The binder considered here, a 63-residue minibinder, covers a surface of the bacterial mRNA interferase YafQ formed by an exposed β-strand, the loop leading into it and two neighbouring helices.

The target sequence is: MVEKGPRYKILWTSQYKKDVKRAKKRNYDMEELYAVISKLANDAPLEDKYRDHALGGNWSGHRELHIKPDWLLVYRKQDDVLILELVRTGTHSDLFDK

The starting binder is: DILDEVDIKESEDGTILTVNGLIIDLKNGYVIFDPNSPTYRKWTPEDVKIIMDYMLEVMDKLQ

Co-folded model of the target and the binder:
Amino acid sequence: MVEKGPRYKILWTSQYKKDVKRAKKRNYDMEELYAVISKLANDAPLEDKYRDHALGGNWSGHRELHIKPDWLLVYRKQDDVLILELVRTGTHSDLFDK
Amino acid sequence: DILDEVDIKESEDGTILTVNGLIIDLKNGYVIFDPNSPTYRKWTPEDVKIIMDYMLEVMDKLQ
Repeated sequence: MVEKGPRYKILWTSQYKKDVKRAKKRNYDMEELYAVISKLANDAPLEDKYRDHALGGNWSGHRELHIKPDWLLVYRKQDDVLILELVRTGTHSDLFDK
Repeated sequence: DILDEVDIKESEDGTILTVNGLIIDLKNGYVIFDPNSPTYRKWTPEDVKIIMDYMLEVMDKLQ
């Protein structure tokens, strides 16, 4: 386990803000979201349960993890400028359906 | 209230806040730990909660 971590600037999109508001209305356990974000910002190892993986296609350069089986976080790390960008969060339907 | 115990500094146009060693850009939607802060440390889940609560609180006040 890395005892030191890079200090990522945390950025969020306008849609992420709306997504968070919706998650709170659905009574999601927001502490789980905060916990995984802190790990990402510290560049800490992620537990296997998150099933963190790269996205392809139109989402190239983005990653996705599972806070719960149907609660996703889509994010991007730009290591050259040390930015953690929070892009979307919600269900598969919220994020990928029209 | 999470703001009761914090040292808050605001830029002249109100778009940049410094809160307990965090620099918050309200217009661009980002936050960093102030590299000059004596309390510089790794992010905690509570730090993230404060940021997210503040993000939503500011949205409610925009007119």

All structures and binding outcomes described here come from computational prediction rather than measurement. At the start, the binder's third strand pairs with the target's strand through backbone hydrogen bonds from G29 to target W12 and from V31 to target I10. Binder W43 lies against target I10, S38, A41 and N42, while the binder's second helix runs across the target's helices. Each round modifies the template, meaning the best design so far, and is judged against it.

## Round 1: Y40R

Binder Y40, in the loop after the third strand, has no consistent contact with the target. Introduced into the template, Y40R produces no net change in predicted binding. The arginine forms a salt bridge with target E3, and binder F33 and R41 both reach target R7. These exposed contacts may be worth little, and the template stands.

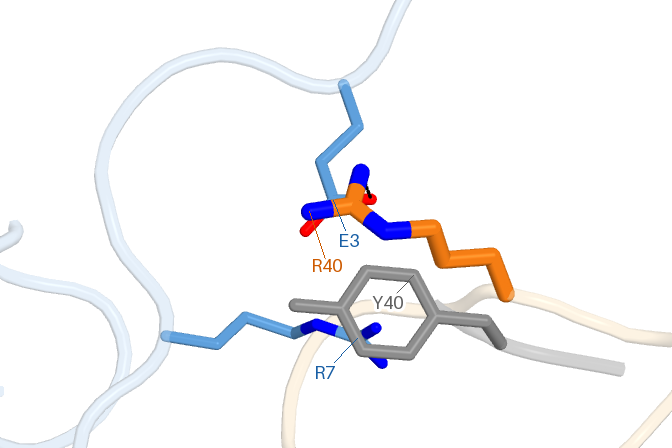
Y40R with target E3 and R7, showing the old side chain in gray, the new one in orange and target residues in blue. These views use one predicted model apiece and draw its polar contacts as dashes; the text follows the consensus of the predictions, so the two can differ.

## Round 2: I32T

Binder I32, on the third strand, rests against target K9. Incorporating I32T is not expected to alter affinity, and it is not kept. Threonine only grazes the lysine, but retains the β-branching that suits a strand, which may be sufficient here.

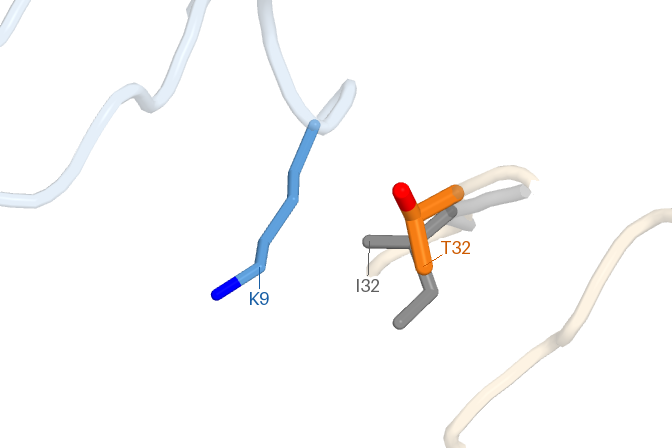
I32T with target K9.

## Round 3: V31A

Binder V31 meets target I10 through both its backbone and its side chain. The V31A variant has higher predicted affinity and becomes the template. Alanine keeps the backbone hydrogen bond and gives up the side-chain contact. A smaller residue may let the paired strands settle together more comfortably.

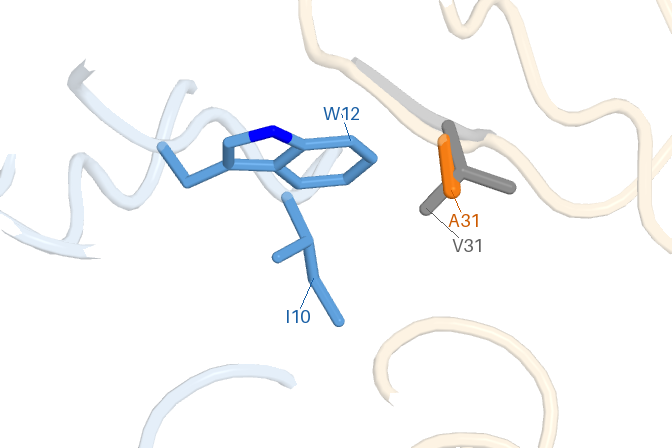
V31A with target I10 and W12.

## Round 4: Y30E/A31V

Binder Y30 lies against target L11, and A31 hydrogen-bonds to the backbone of target I10. In the model, Y30E/A31V appears to leave the binder far worse at binding, and the pair is discarded. The glutamate touches target K9 and L11 and forms a salt bridge with K9, while the valine contacts target I10 and W12. Restoring valine reverses the previous gain, and a carboxylate may cover leucine poorly, but their shares of the loss cannot be separated.

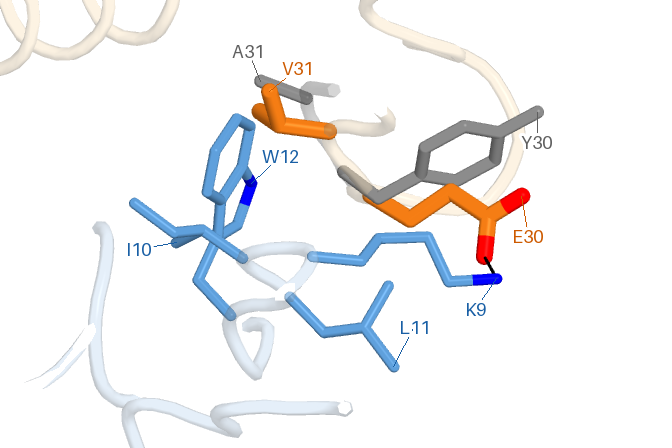
Y30E/A31V with target K9, I10, L11 and W12.

## Round 5: L56Q

Consider L56Q, which replaces a leucine of the second helix lying against target V20, K21 and K24. It tends to leave predicted binding alone and is not adopted. Glutamine keeps the contacts with V20 and K21, loses K24 and hydrogen-bonds to the backbone of target K17. The polar bond may compensate for lost hydrophobic contact.

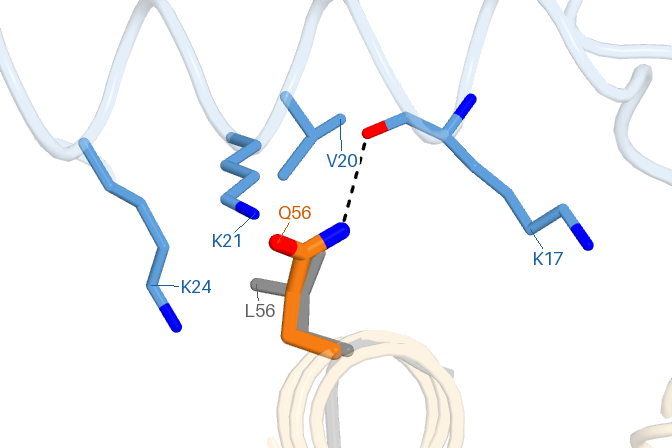
L56Q with target K17, V20, K21 and K24.

## Round 6: K42N

Binder K42, a loop residue, touches target N42. Introducing K42N produces no net change in computed binding, so lysine stays. The new asparagine hydrogen-bonds to target R7. Binder Y40 also shifts to R7 from target G5 and P6, and binder F33 leaves P6, suggesting an exchange of contacts of similar value.

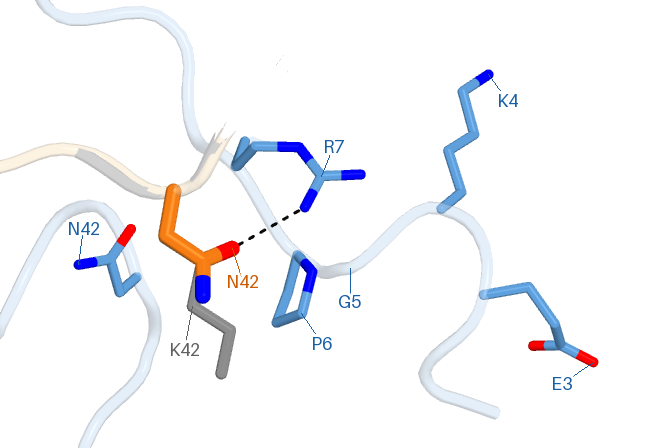
K42N with target E3, K4, G5, P6, R7 and N42.

## Round 7: Y40K

In the current template, binder Y40 sits against target G5 and P6. Incorporating Y40K is predicted to boost affinity, and it is carried forward. The lysine merely brushes target R7. Binder F33 and W43 leave target P6, while F33 and the backbone of binder R41 engage R7. This rearrangement may help, but the same R7 contacts appeared without benefit in round 1, so they do not fully explain the gain.

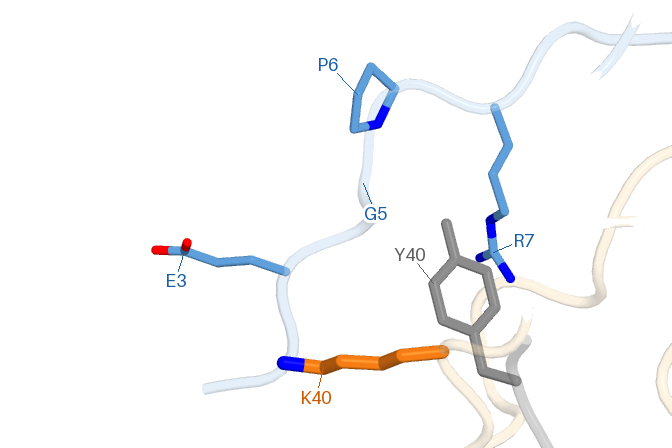
Y40K with target E3, G5, P6 and R7.

## Round 8: L22I

Binder L22, on the second strand, makes no lasting contact with the target. The L22I variant is similar to the template in predicted affinity and is set aside. Isoleucine also stays clear of the target, and this conservative exchange probably disturbs little within the binder.

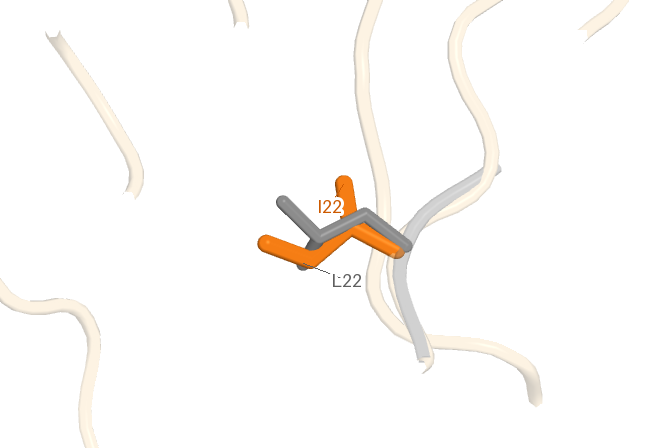
L22I, with no target residue near enough to be drawn.

## Round 9: L26V/K40R

Two binder loop residues change together: L26, which skims target W12, and K40, which skims target R7. In the model, L26V/K40R appears to leave the binder better at binding, and both substitutions enter the template. Valine lightly touches target W12 and K17, and arginine lies against R7 despite their like charges. Arginines can stack through their flat guanidinium groups, which might help, but neither substitution is tested alone on this template and neither can take the credit.

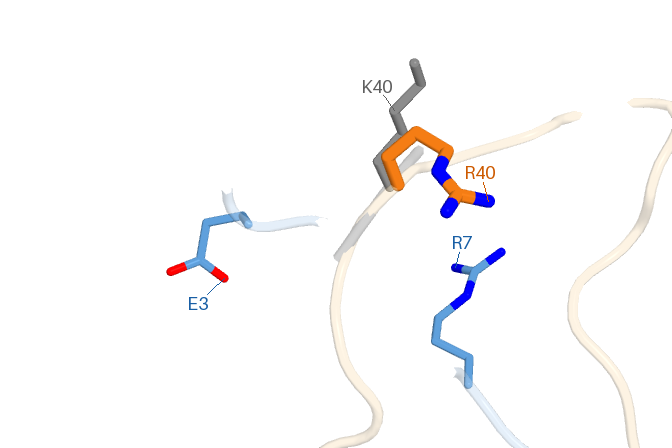
K40R with target E3 and R7.

## Round 10: K42R

Consider K42R, at the binder lysine that touches target N42. It tends to leave modelled binding unchanged and is not retained. Arginine preserves the contact and adds a hydrogen bond to the backbone of N42, probably too exposed to water to contribute much.

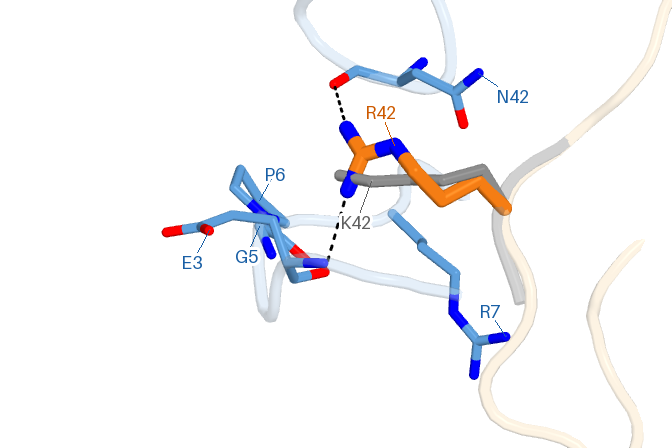
K42R with target E3, G5, P6, R7 and N42.

## Round 11: F33G

Binder F33, on the third strand, lies against target R7. Introduced into the template, F33G produces a large loss in predicted binding and is rejected. Glycine makes no stable contact with the target. The likely costs are the loss of an aromatic face for the arginine and a more flexible backbone in the strand that pairs with the target.

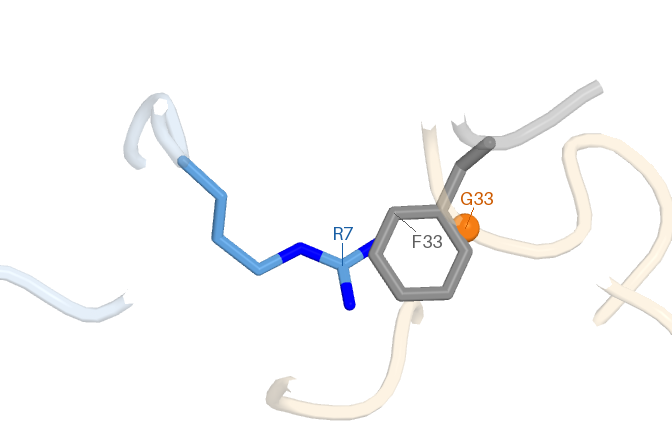
F33G with target R7.

## Round 12: Y30F

Binder Y30 covers target L11. Incorporating Y30F is not predicted to alter affinity, so tyrosine remains. Phenylalanine touches both L11 and target K9. The hydroxyl thus seems dispensable when the ring is preserved.

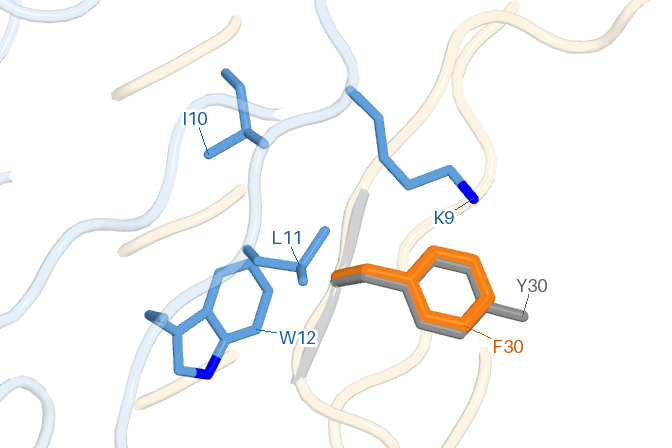
Y30F with target K9, I10, L11 and W12.

## Round 13: M59L

Binder M59, late in the second helix, rests against target K17 and K21. The M59L variant has much the same computed affinity as the template, which is kept. Leucine reaches the same two lysines, whose aliphatic stems apparently accept either hydrophobic side chain.

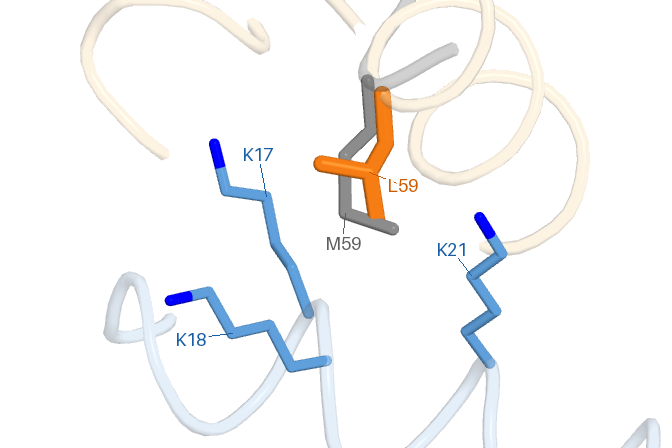
M59L with target K17, K18 and K21.

## Round 14: D53L

Binder D53, in the second helix, forms a salt bridge with target K24. In the model, D53L appears to leave the binder worse at binding, and it is dropped. Leucine makes only marginal contact with K24. A salt bridge appears between binder K49 and target E31, but it seemingly does not make up for leaving K24 without its acidic partner.

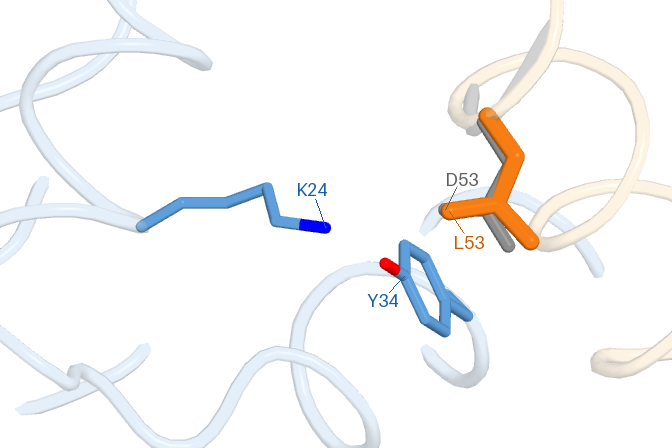
D53L with target K24 and Y34.

## Round 15: D25E

Consider D25E, which lengthens an aspartate of the binder's second strand that has only slight contact with target W12. It tends to worsen predicted binding sharply and is not adopted. The glutamate has no persistent target contact. Binder M52 gains target W12, while binder M59 loses target K21. These shifts do not account for so large a loss; the shorter aspartate may support the binder's own local structure.

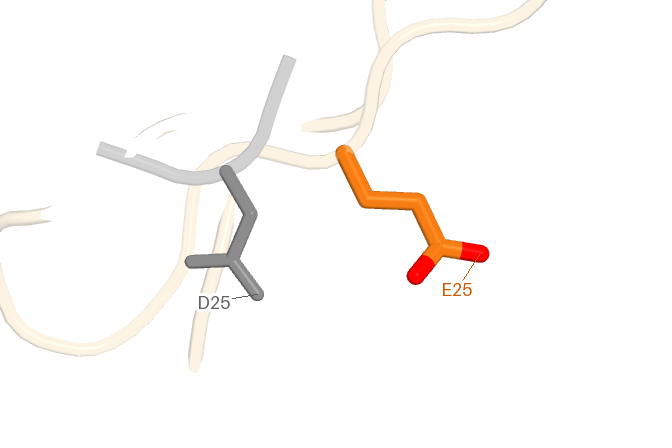
D25E, with the old binder laid onto the new pose and no target residue close enough to be drawn.

## Round 16: I51A

Binder I51, in the second helix, contacts target W12. Introducing I51A produces no net change in modelled binding, and the template stands. Alanine no longer reaches the target, but binder M52 now touches W12 and may compensate.

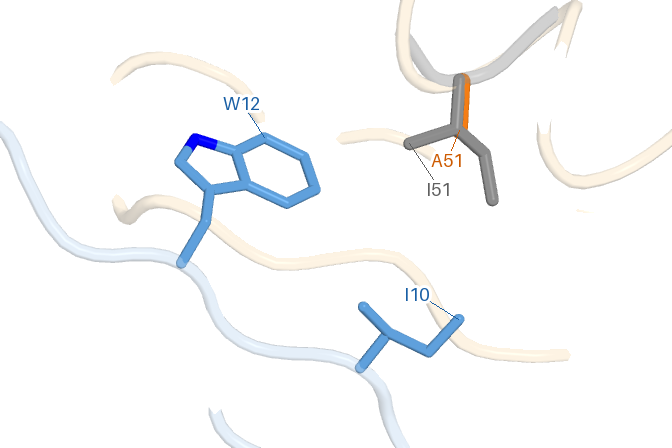
I51A with target I10 and W12.

## Round 17: K42Q

K42Q removes the charge from the binder lysine beside target N42. Incorporating it is not expected to alter affinity, and it is not carried forward. Glutamine keeps the same contact. With lysine, asparagine, arginine and glutamine all faring alike, this position seems indifferent to positive charge.

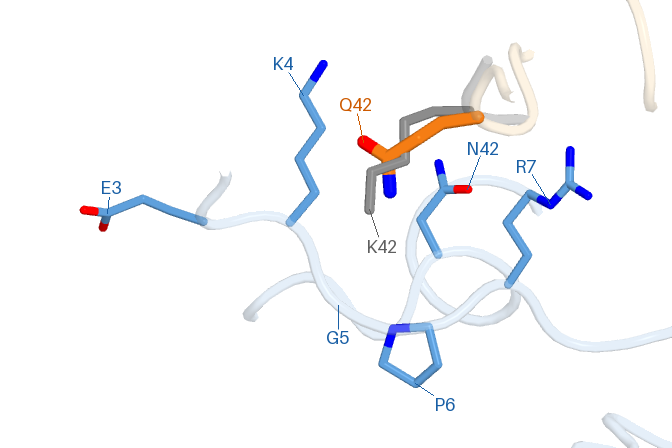
K42Q with target E3, K4, G5, P6, R7 and N42.

## Round 18: V48W

Binder V48, in the second helix, fits against target Y34, I37 and S38. The V48W variant has far lower predicted affinity and is discarded. Tryptophan keeps those neighbours, reaches target I10 and hydrogen-bonds to S38, and binder T44 and M52 also gain contacts. However, binder F33 and R41 lose target R7, and binder W43 loses its hydrogen bond to the backbone of target Y8. The bulky ring probably shifts the binder away from the target's loop.

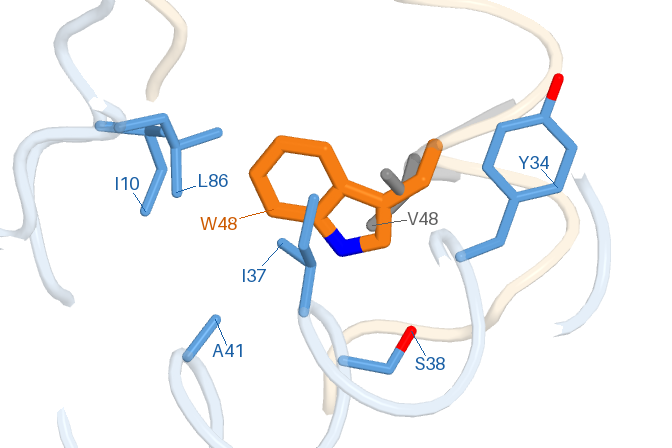
V48W with target I10, Y34, I37, S38, A41 and L86.

## The resulting design

The best design is the template from round 9, which differs from the start by L26V/V31A/Y40R. It is predicted to bind far better than the starting binder, and its interface is modelled with confidence.

Its sequence is: DILDEVDIKESEDGTILTVNGLIIDVKNGYAIFDPNSPTRRKWTPEDVKIIMDYMLEVMDKLQ

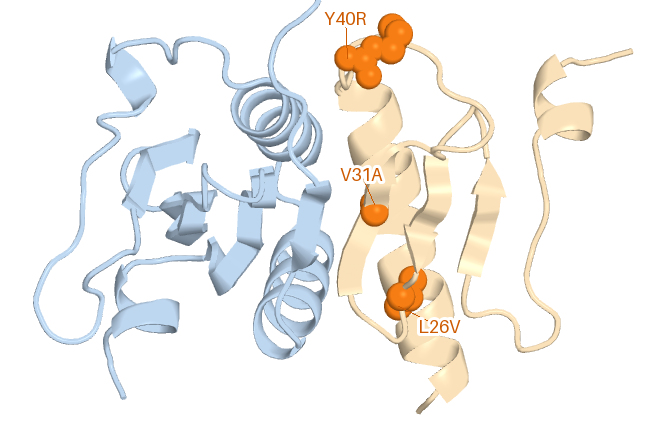
The whole final complex, with the target in pale blue, the binder in pale orange and side chains that differ from the start as orange spheres.

Along the target's strand, the predictions favor backbone pairing from binder positions 29 and 31 to target W12 and I10, with alanine rather than valine at 31. They favor keeping phenylalanine at binder position 33 against target R7, and accept either tyrosine or phenylalanine at 30 over target L11. Lysine at binder position 40 improves on tyrosine, and arginine there accompanies valine at 26 in the best design.

Against the target's helices, the predictions favor a compact hydrophobic residue at binder position 48 and an acid at 53 facing target K24. Binder W43, P45, M52 and M55 supply much of the remaining nonpolar contact, and binder D60 pairs with target K21, although none of these is varied. Binder positions 22, 32, 42, 51, 56 and 59 tolerate the substitutions tried.

The changes to avoid in the binder, according to the model, are glycine at 33, tryptophan at 48, leucine at 53, glutamate at 25, and glutamate at 30 combined with valine at 31. Overall, the predictions favor a well-seated strand and side chains sized to their sites over simply adding polar contacts at the edges.